The target was a bacterial ribbon-helix-helix protein CopG domain-containing protein.

Target sequence: MAKPTTIRIPEDLLDEIDRFVQESNLDRSTYLREVLRKGFFLDKQDRILLKYVRKELSQMEVCKELNWDPWEFLSQLKTRNLFLNIDLEDWLDASEIPS

Starting minibinder: MTKKEKREKIKAILEFIIGLLEFRMSLFDALSPLREYLKRRAEEYGDKEAAKLLKALDKNFTKIFVATEAGINAGWRELERVKAMPN

Folding the sequences together gives this model.
């Protein structure tokens, strides 16, 4: 069941959206809902993966939250260049351990 | 001397973590083309043998993923313990 909600959109953004919808011959309402859905899912993925990078969530917890199997998890880490973001010398220097 | 030993321990732990991360990604890279092929055969062509092989592949890959994750997490826990040790 769809619930109405109201947001204020900056005029320049709204004009750009309306122009694009008209030029692309799209249904405005359907387009906005699809963009909102896609944007929400991408933002959720970004936020959950940030928790993984911060060690607040394990790899399994991320997969459960996002409904990913291990293949999708590793694919996403690879695509986002998050797979191996450990520079050994920088990490050792940042840990304040004298040489 | 003690601070040097602490640095060497932390380096070894980081190398262990990095090794597991690299191993898992290398396995992903090696197996992904086969997995994509099996998915296509099972889903688009109804190939029941491909579906059985895909299920077995996913089961075994998940086991490796879980085991390497456990090792990676243990590595991070040990790293924090060593960092907290007095010099």
């Amino acid at each position: 069941m769809a619930k109405p909600t109201t947001i204020r959109i900056p005029e320049d953004l709204l004009d750009e959206i309306d122009r694009f919808v008209q030029e692309s011959n799209l249904d405005r309402s359907t387009y906005l809902r699809e963009v909102l859905r896609k944007g929400f899912f991408l933002d959720k993925q970004d936020r959950i993966l940030l928790k993984y990078v911060r060690k607040e969530l394990s790899q399994m917890e991320v997969c459960k939250e996002l409904n990913w199997d291990p293949w999708e998890f590793l694919s996403q880490l690879k695509t986002r260049n998050l797979f191996l973001n450990i520079d050994l010398e920088d990490w050792l220097d940042a840990s304040e351990i004298p040489s | 001397m003690t601070k040097k030993e602490k640095r060497e321990k932390i380096k070894a732990i980081l190398e262990f973590i990095i090794g597991l991360l690299e191993f898992r990604m290398s396995l992903f890279d090696a197996l992904s083309p086969l997995r994509e092929y099996l998915k296509r055969r099972a889903e688009e062509y109804g190939d029941k043998e491909a579906a059985k092989l895909l299920k077995a592949l996913d089961k075994n890959f998940t086991k490796i993923f879980v085991a390497t994750e456990a090792g990676i997490n243990a590595g991070w826990r040990e790293l924090e313990r060593v960092k907290a040790m007095p010099n």

Every structure and binding outcome here was predicted, not measured.

The first variant, p.Arg35Val, changed an arginine on the binder's first helix that formed a salt bridge with target Asp69 and lay against target Trp71. Compared with the starting design, its predicted binding was far worse. The binder could no longer be placed on the target with confidence. A short, greasy valine was probably a poor substitute for a polar side chain that reached toward an acid.

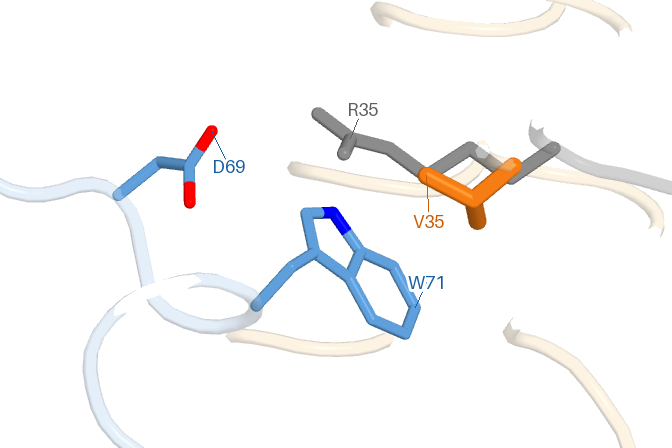
The p.Arg35Val swap beside target Asp69 and Trp71, with the old side chain gray, the new one orange and target residues blue. These views use one predicted model apiece and draw its polar contacts as dashes; the text goes by what most predictions agree on, which may be fewer bonds.

On the second helix, p.Leu79Ala trimmed a leucine that rested on target Trp91. The variant was predicted to engage the target about as strongly as the starting design, and was not kept. Alanine had no stable partner, but binder Ile18 picked up target Leu88 and binder Lys83 reached target Ser95, which may have offset the loss.

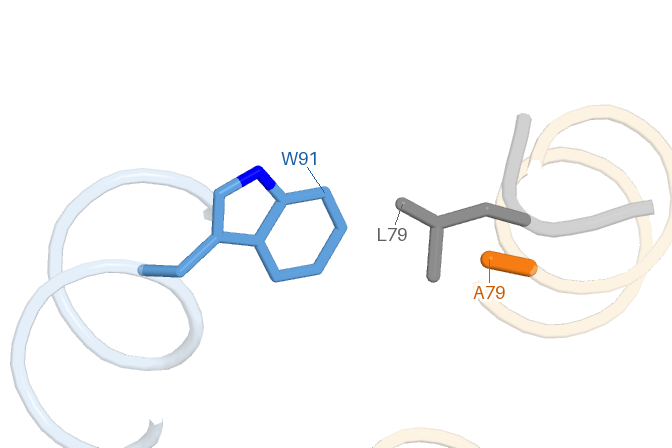
The p.Leu79Ala swap beside target Trp91.

Next, p.Arg35Leu put a leucine in place of the arginine that met target Asp69 and Trp71. By prediction, this variant bound far less strongly than the starting design. No reliable binding arrangement emerged. Leucine is longer than valine but also cannot hydrogen-bond through its side chain, so extra hydrocarbon was apparently not enough.

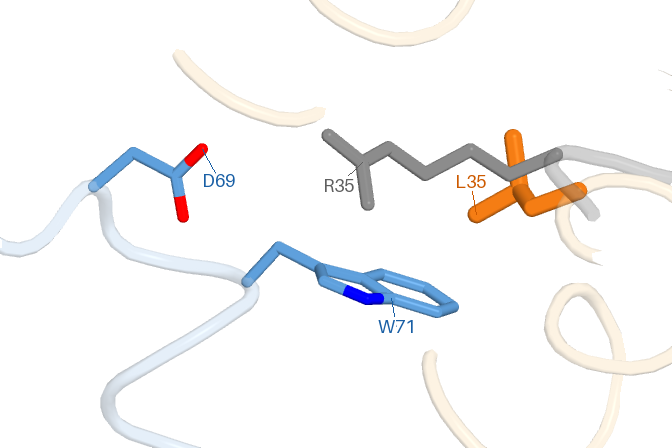
The p.Arg35Leu swap with target Asp69 and Trp71.

The p.Arg35Trp swap offered the same two target residues, Asp69 and Trp71, a large aromatic ring. It appeared severely detrimental to modelled binding, leaving the starting design as the running best. The complex was again too uncertain to read contacts from. Tryptophan can donate a hydrogen bond, but it may have been too bulky and nonpolar for this spot.

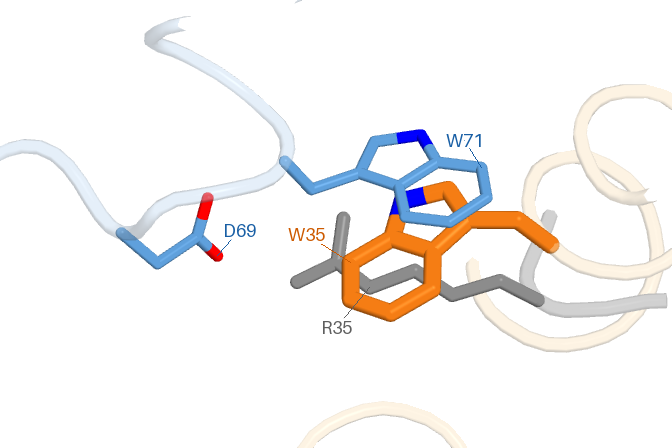
The p.Arg35Trp swap with target Asp69 and Trp71.

Elsewhere on the first helix, p.Arg24Asp reversed the charge of a residue that hydrogen-bonded to target Gln59 and touched target Leu74. Predicted binding came out better, and this variant became the running best. Aspartate kept the Leu74 contact, while binder Phe65 gained target Met60 and binder Glu69 gained a hydrogen bond to target Ser58. Binder Ile18, Leu21 and Glu22 all let go of target Leu84. The benefit may have come from a small resettling that favored the second helix.

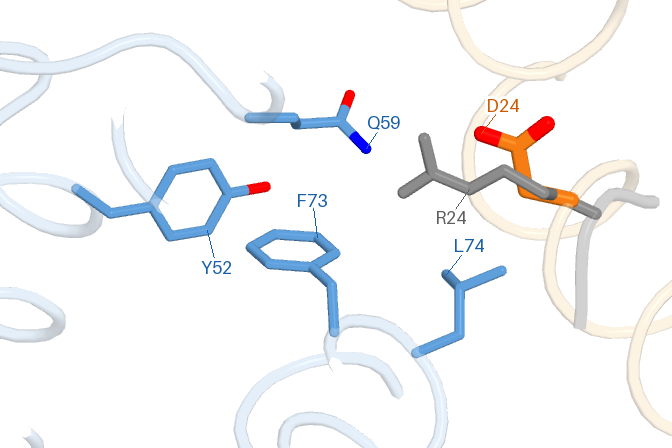
The p.Arg24Asp swap among target Tyr52, Gln59, Phe73 and Leu74.

In that design, first-helix Leu21 leaned on target Phe83, and p.Leu21Gln made it polar. The modelled variant held the target about as well as the running best and was set aside. Glutamine only grazed target Tyr52 and Leu84, and binder Trp76 lost touch with target Trp91. The leucine's packing seemed to contribute little.

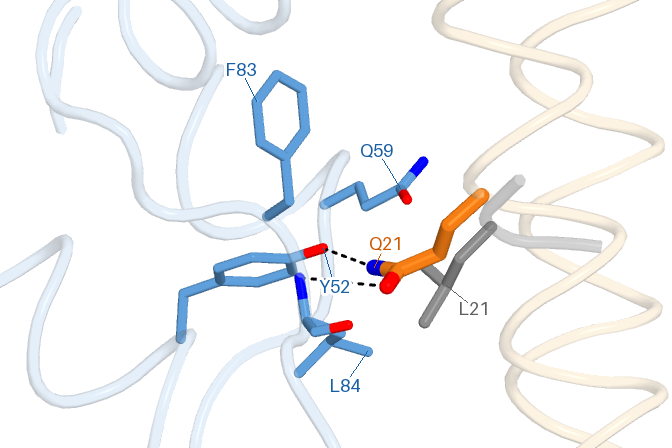
The p.Leu21Gln swap among target Tyr52, Gln59, Phe83 and Leu84.

The p.Glu69Gln swap neutralized a second-helix glutamate that hydrogen-bonded to target Ser58 and to the backbone of target Gln59 and Met60. This variant was expected to bind less strongly than the running best. Glutamine still lay against Gln59 and Met60, but the hydrogen bonds were gone. Backbone NH groups near the start of a helix often welcome a negative charge, which could explain why a similarly shaped amide fell short.

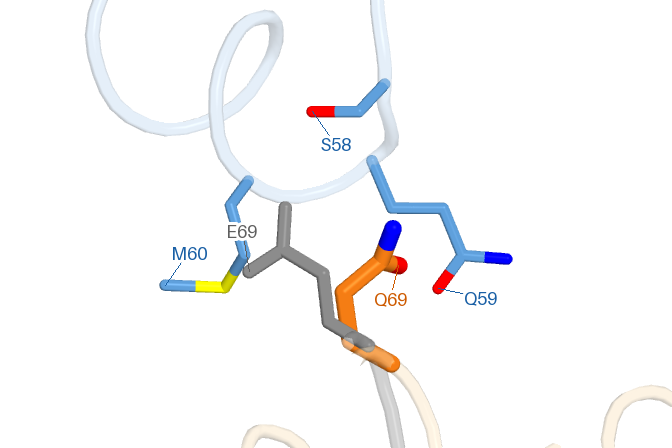
The p.Glu69Gln swap beside target Ser58, Gln59 and Met60.

With p.Glu69Leu, the glutamate bonded to that same target stretch became a pure hydrocarbon side chain. The swap looked highly damaging to predicted binding. Leucine touched target Gln59 and Met60 without any hydrogen bonds, and binder Phe65 lost its contact with Met60. Covering polar backbone groups while offering them no partner was probably costly.

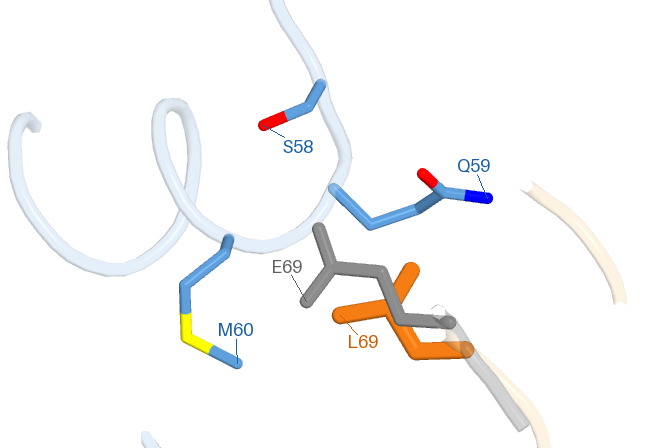
The p.Glu69Leu swap beside target Ser58, Gln59 and Met60.

One turn along the second helix, p.Asn73Thr replaced an asparagine that just brushed target Ser58. Against the running best, the computed result was roughly equivalent, and asparagine stayed. Threonine made no lasting contact. Binder Glu69 lost its bond to the backbone of target Gln59, while packing appeared elsewhere, including binder Ile10 on target Trp91. Position 73 itself seemed peripheral.

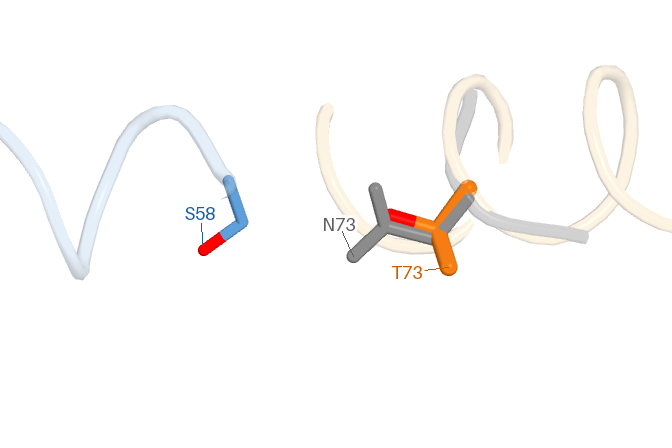
The p.Asn73Thr swap near target Ser58.

The p.Leu57Ile swap moved the branch point of a second-helix side chain that sat against target Trp71. This variant was predicted to engage about as strongly as the running best and was not adopted. Isoleucine still met Trp71, suggesting that either greasy shape could serve. Binder Ile18, Leu21 and Glu22 regained target Leu84 with no evident benefit.

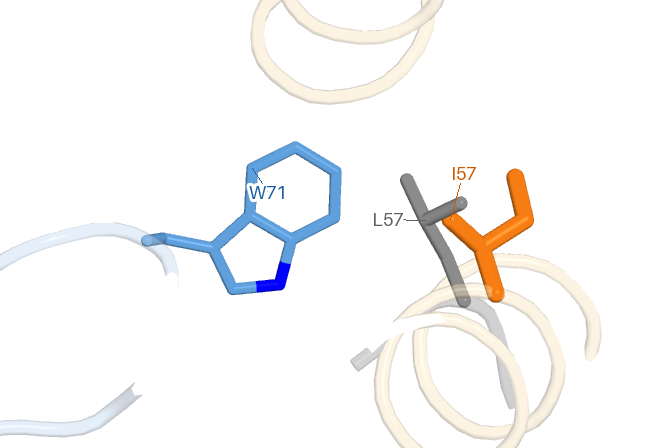
The p.Leu57Ile swap beside target Trp71.

Near the binder's amino terminus, p.Lys3Tyr replaced a lysine that made only glancing contact with target Pro98. Going by the prediction, it probably bound about as well as the running best, so lysine remained. Tyrosine settled on target Ile97, while binder Arg7 lost target Ser99. Trading contacts along the target's tail seemed to matter little.

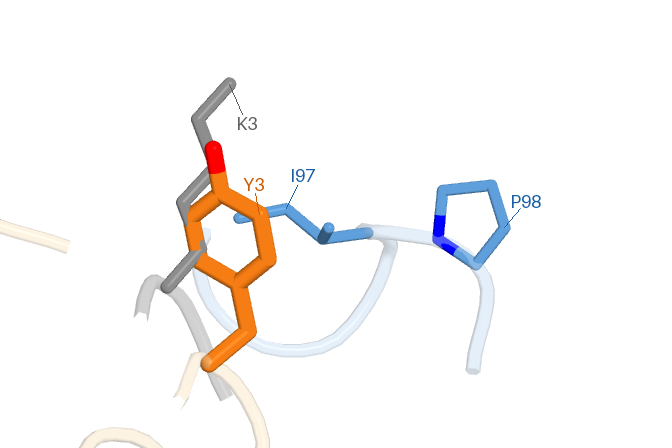
The p.Lys3Tyr swap near target Ile97 and Pro98.

Then p.Glu69Asp shortened the binder acid that bonded to target Ser58 and the backbone of Gln59 and Met60. It appeared beneficial to predicted binding and joined p.Arg24Asp in the running best. Aspartate gave up Ser58 but kept the backbone bonds, while binder Phe65 gained target Cys63 and binder Leu21 gained target Leu84. Read alongside the glutamine and leucine results, this suggested that the site preferred a carboxylate, perhaps with a shorter side chain allowing a snugger fit.

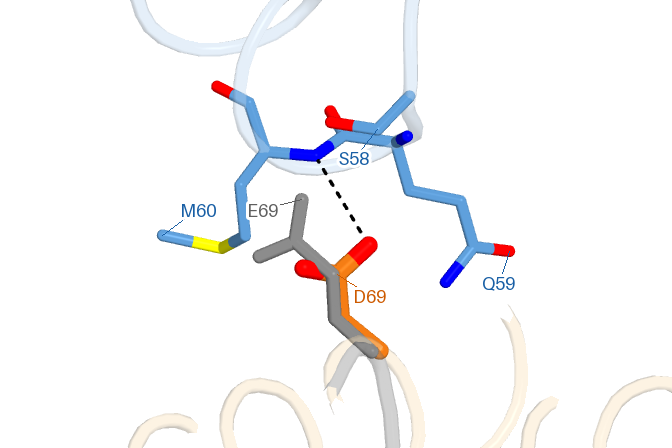
The p.Glu69Asp swap beside target Ser58, Gln59 and Met60.

The p.Phe28Tyr swap added a hydroxyl to a first-helix ring nestled against target Trp71, Leu74 and Ser75. The prediction put it about level with the running best, and it was not carried forward. Tyrosine kept the same partners, and binder Ile18 gained target Leu84. The ring probably did the work in both versions, as the hydroxyl found no hydrogen bond to the target.

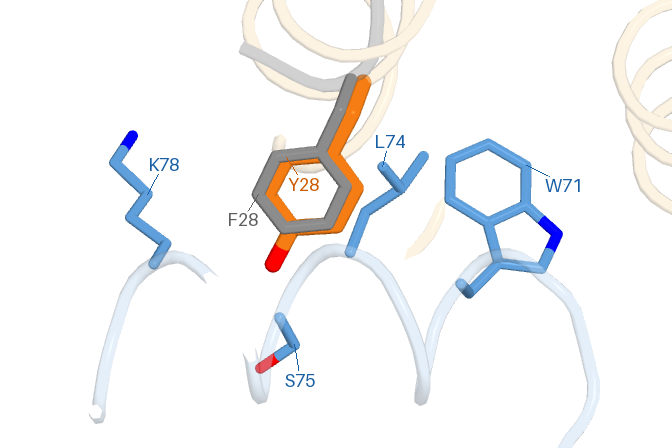
The p.Phe28Tyr swap among target Trp71, Leu74, Ser75 and Lys78.

On the second helix, p.Phe61Lys put a flexible, charged chain in place of a ring that contacted target Pro70, Trp71 and Leu74. The modelled variant engaged the target less strongly than the running best did. Lysine retained only Trp71. Binder Thr62 also lost target Pro70, and binder Leu79 and Lys83 lost target Trp91. The hydrophobic patch likely needed broader nonpolar cover than lysine could supply.

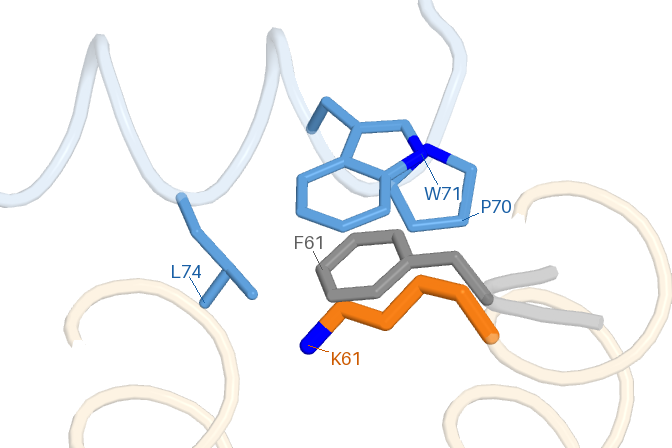
The p.Phe61Lys swap against target Pro70, Trp71 and Leu74.

The p.Arg35His swap revisited the arginine that paired with target Asp69 and lay on target Trp71. This variant was expected to bind about as strongly as the running best, which kept its arginine. Histidine lost the salt bridge but both touched and hydrogen-bonded to Trp71. The salt bridge thus seemed replaceable by a compact polar contact, although valine, leucine and tryptophan had been tried on the starting design, making the comparison imperfect.

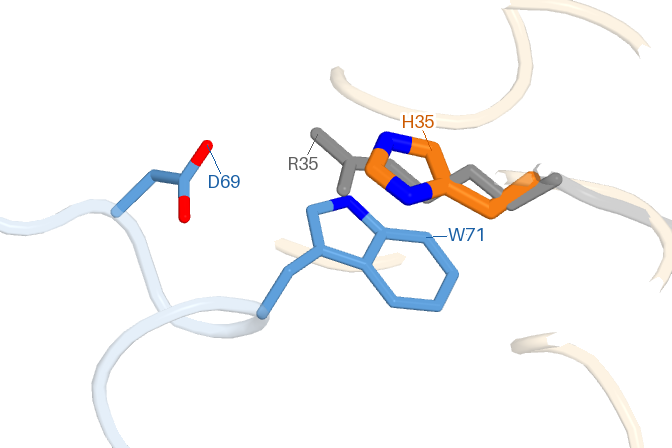
The p.Arg35His swap with target Asp69 and Trp71.

Toward the end of the second helix, p.Lys83Ile removed the charge from a residue resting on target Trp91. It appeared inconsequential for computed binding and was left behind. Isoleucine held the same contact, and binder Ile18 gained target Leu84. Lysine's hydrocarbon stem may already have provided what packing was available.

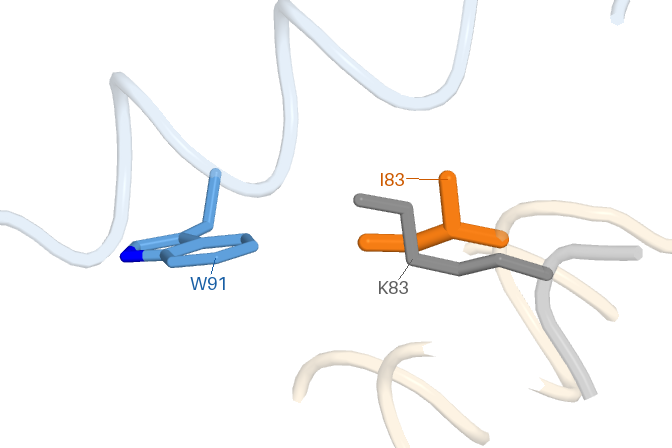
The p.Lys83Ile swap beside target Trp91.

On the same helix, p.Trp76Tyr exchanged a tryptophan touching target Lys55 and Trp91 for a smaller ring tipped with a hydroxyl. Predicted binding was better, making this the running best. Tyrosine kept Lys55 and added a hydrogen bond to the backbone of target Asn85. Target Trp91 parted from binder Leu79 and Lys83 and met binder Glu15 and Ile18, while binder Leu14 gained target Asp90. The new bond, the repacking or both could have been responsible.

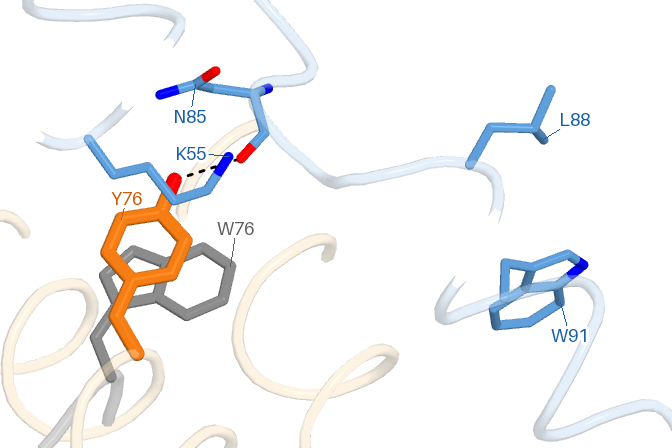
The p.Trp76Tyr swap among target Lys55, Asn85, Leu88 and Trp91.

In this new setting, p.Leu21Gln was tried again, with the leucine now lying against target Leu84 and Asn85. The variant was predicted to engage about as strongly as the running best and was not retained. Glutamine kept both contacts and hydrogen-bonded to the Asn85 backbone, and binder Ile17 reached target Ile86. The added bond may only have repaid the cost of taking an amide out of water.

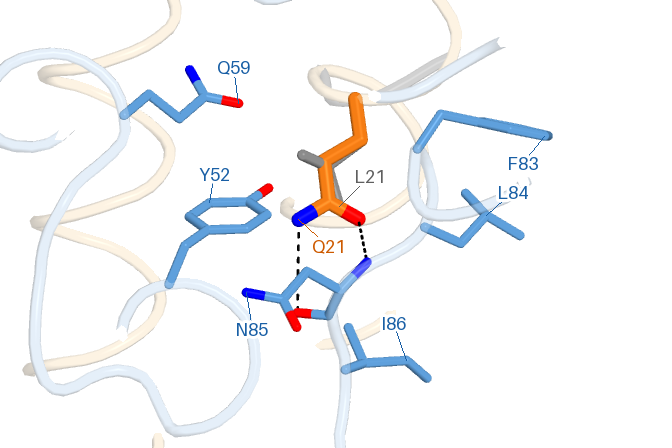
The p.Leu21Gln swap near target Phe83, Leu84, Asn85 and Ile86.

The best design overall carried p.Arg24Asp, p.Glu69Asp and p.Trp76Tyr. Its predicted binding was far better than that of the starting design, and its interface was modelled with confidence.

Final sequence: MTKKEKREKIKAILEFIIGLLEFDMSLFDALSPLREYLKRRAEEYGDKEAAKLLKALDKNFTKIFVATDAGINAGYRELERVKAMPN

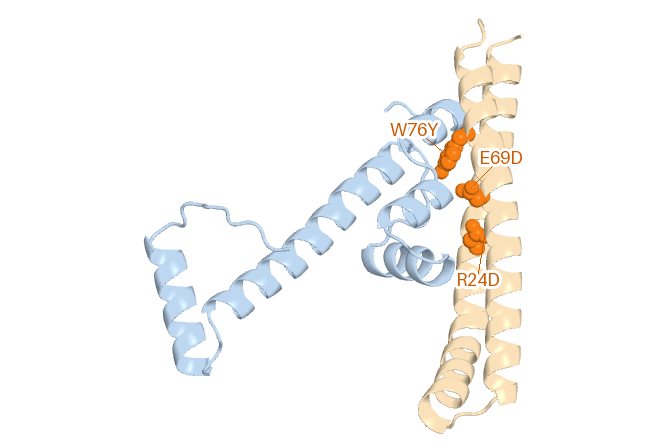
The final complex, with the target pale blue, the binder pale orange and side chains that differ from the start as orange spheres.

Taken together, the predictions favored nonpolar cover over target Pro70, Trp71 and Leu74, supplied by binder Phe28, Leu57, Phe61 and Phe65. Conservative swaps at 28 and 57 were tolerated, whereas lysine at 61 was unfavorable. Beside that patch, binder position 35 did best with arginine or histidine, each able to make a polar contact with target Asp69 or Trp71.

They also favored an acid at binder position 69, preferably aspartate, facing target Gln59 and Met60. Its backbone hydrogen bonds were absent from the final model, where it simply touched Met60, so that explanation remained tentative. Aspartate was preferred over arginine at binder position 24, and tyrosine, reaching the backbone of target Asn85, over tryptophan at 76. The swaps tried at binder positions 3, 21, 73, 79 and 83 made little difference. The changes to avoid, by these predictions, were putting lysine in place of the ring at 61, removing the acid at 69, and above all placing greasy side chains at 35 or 69.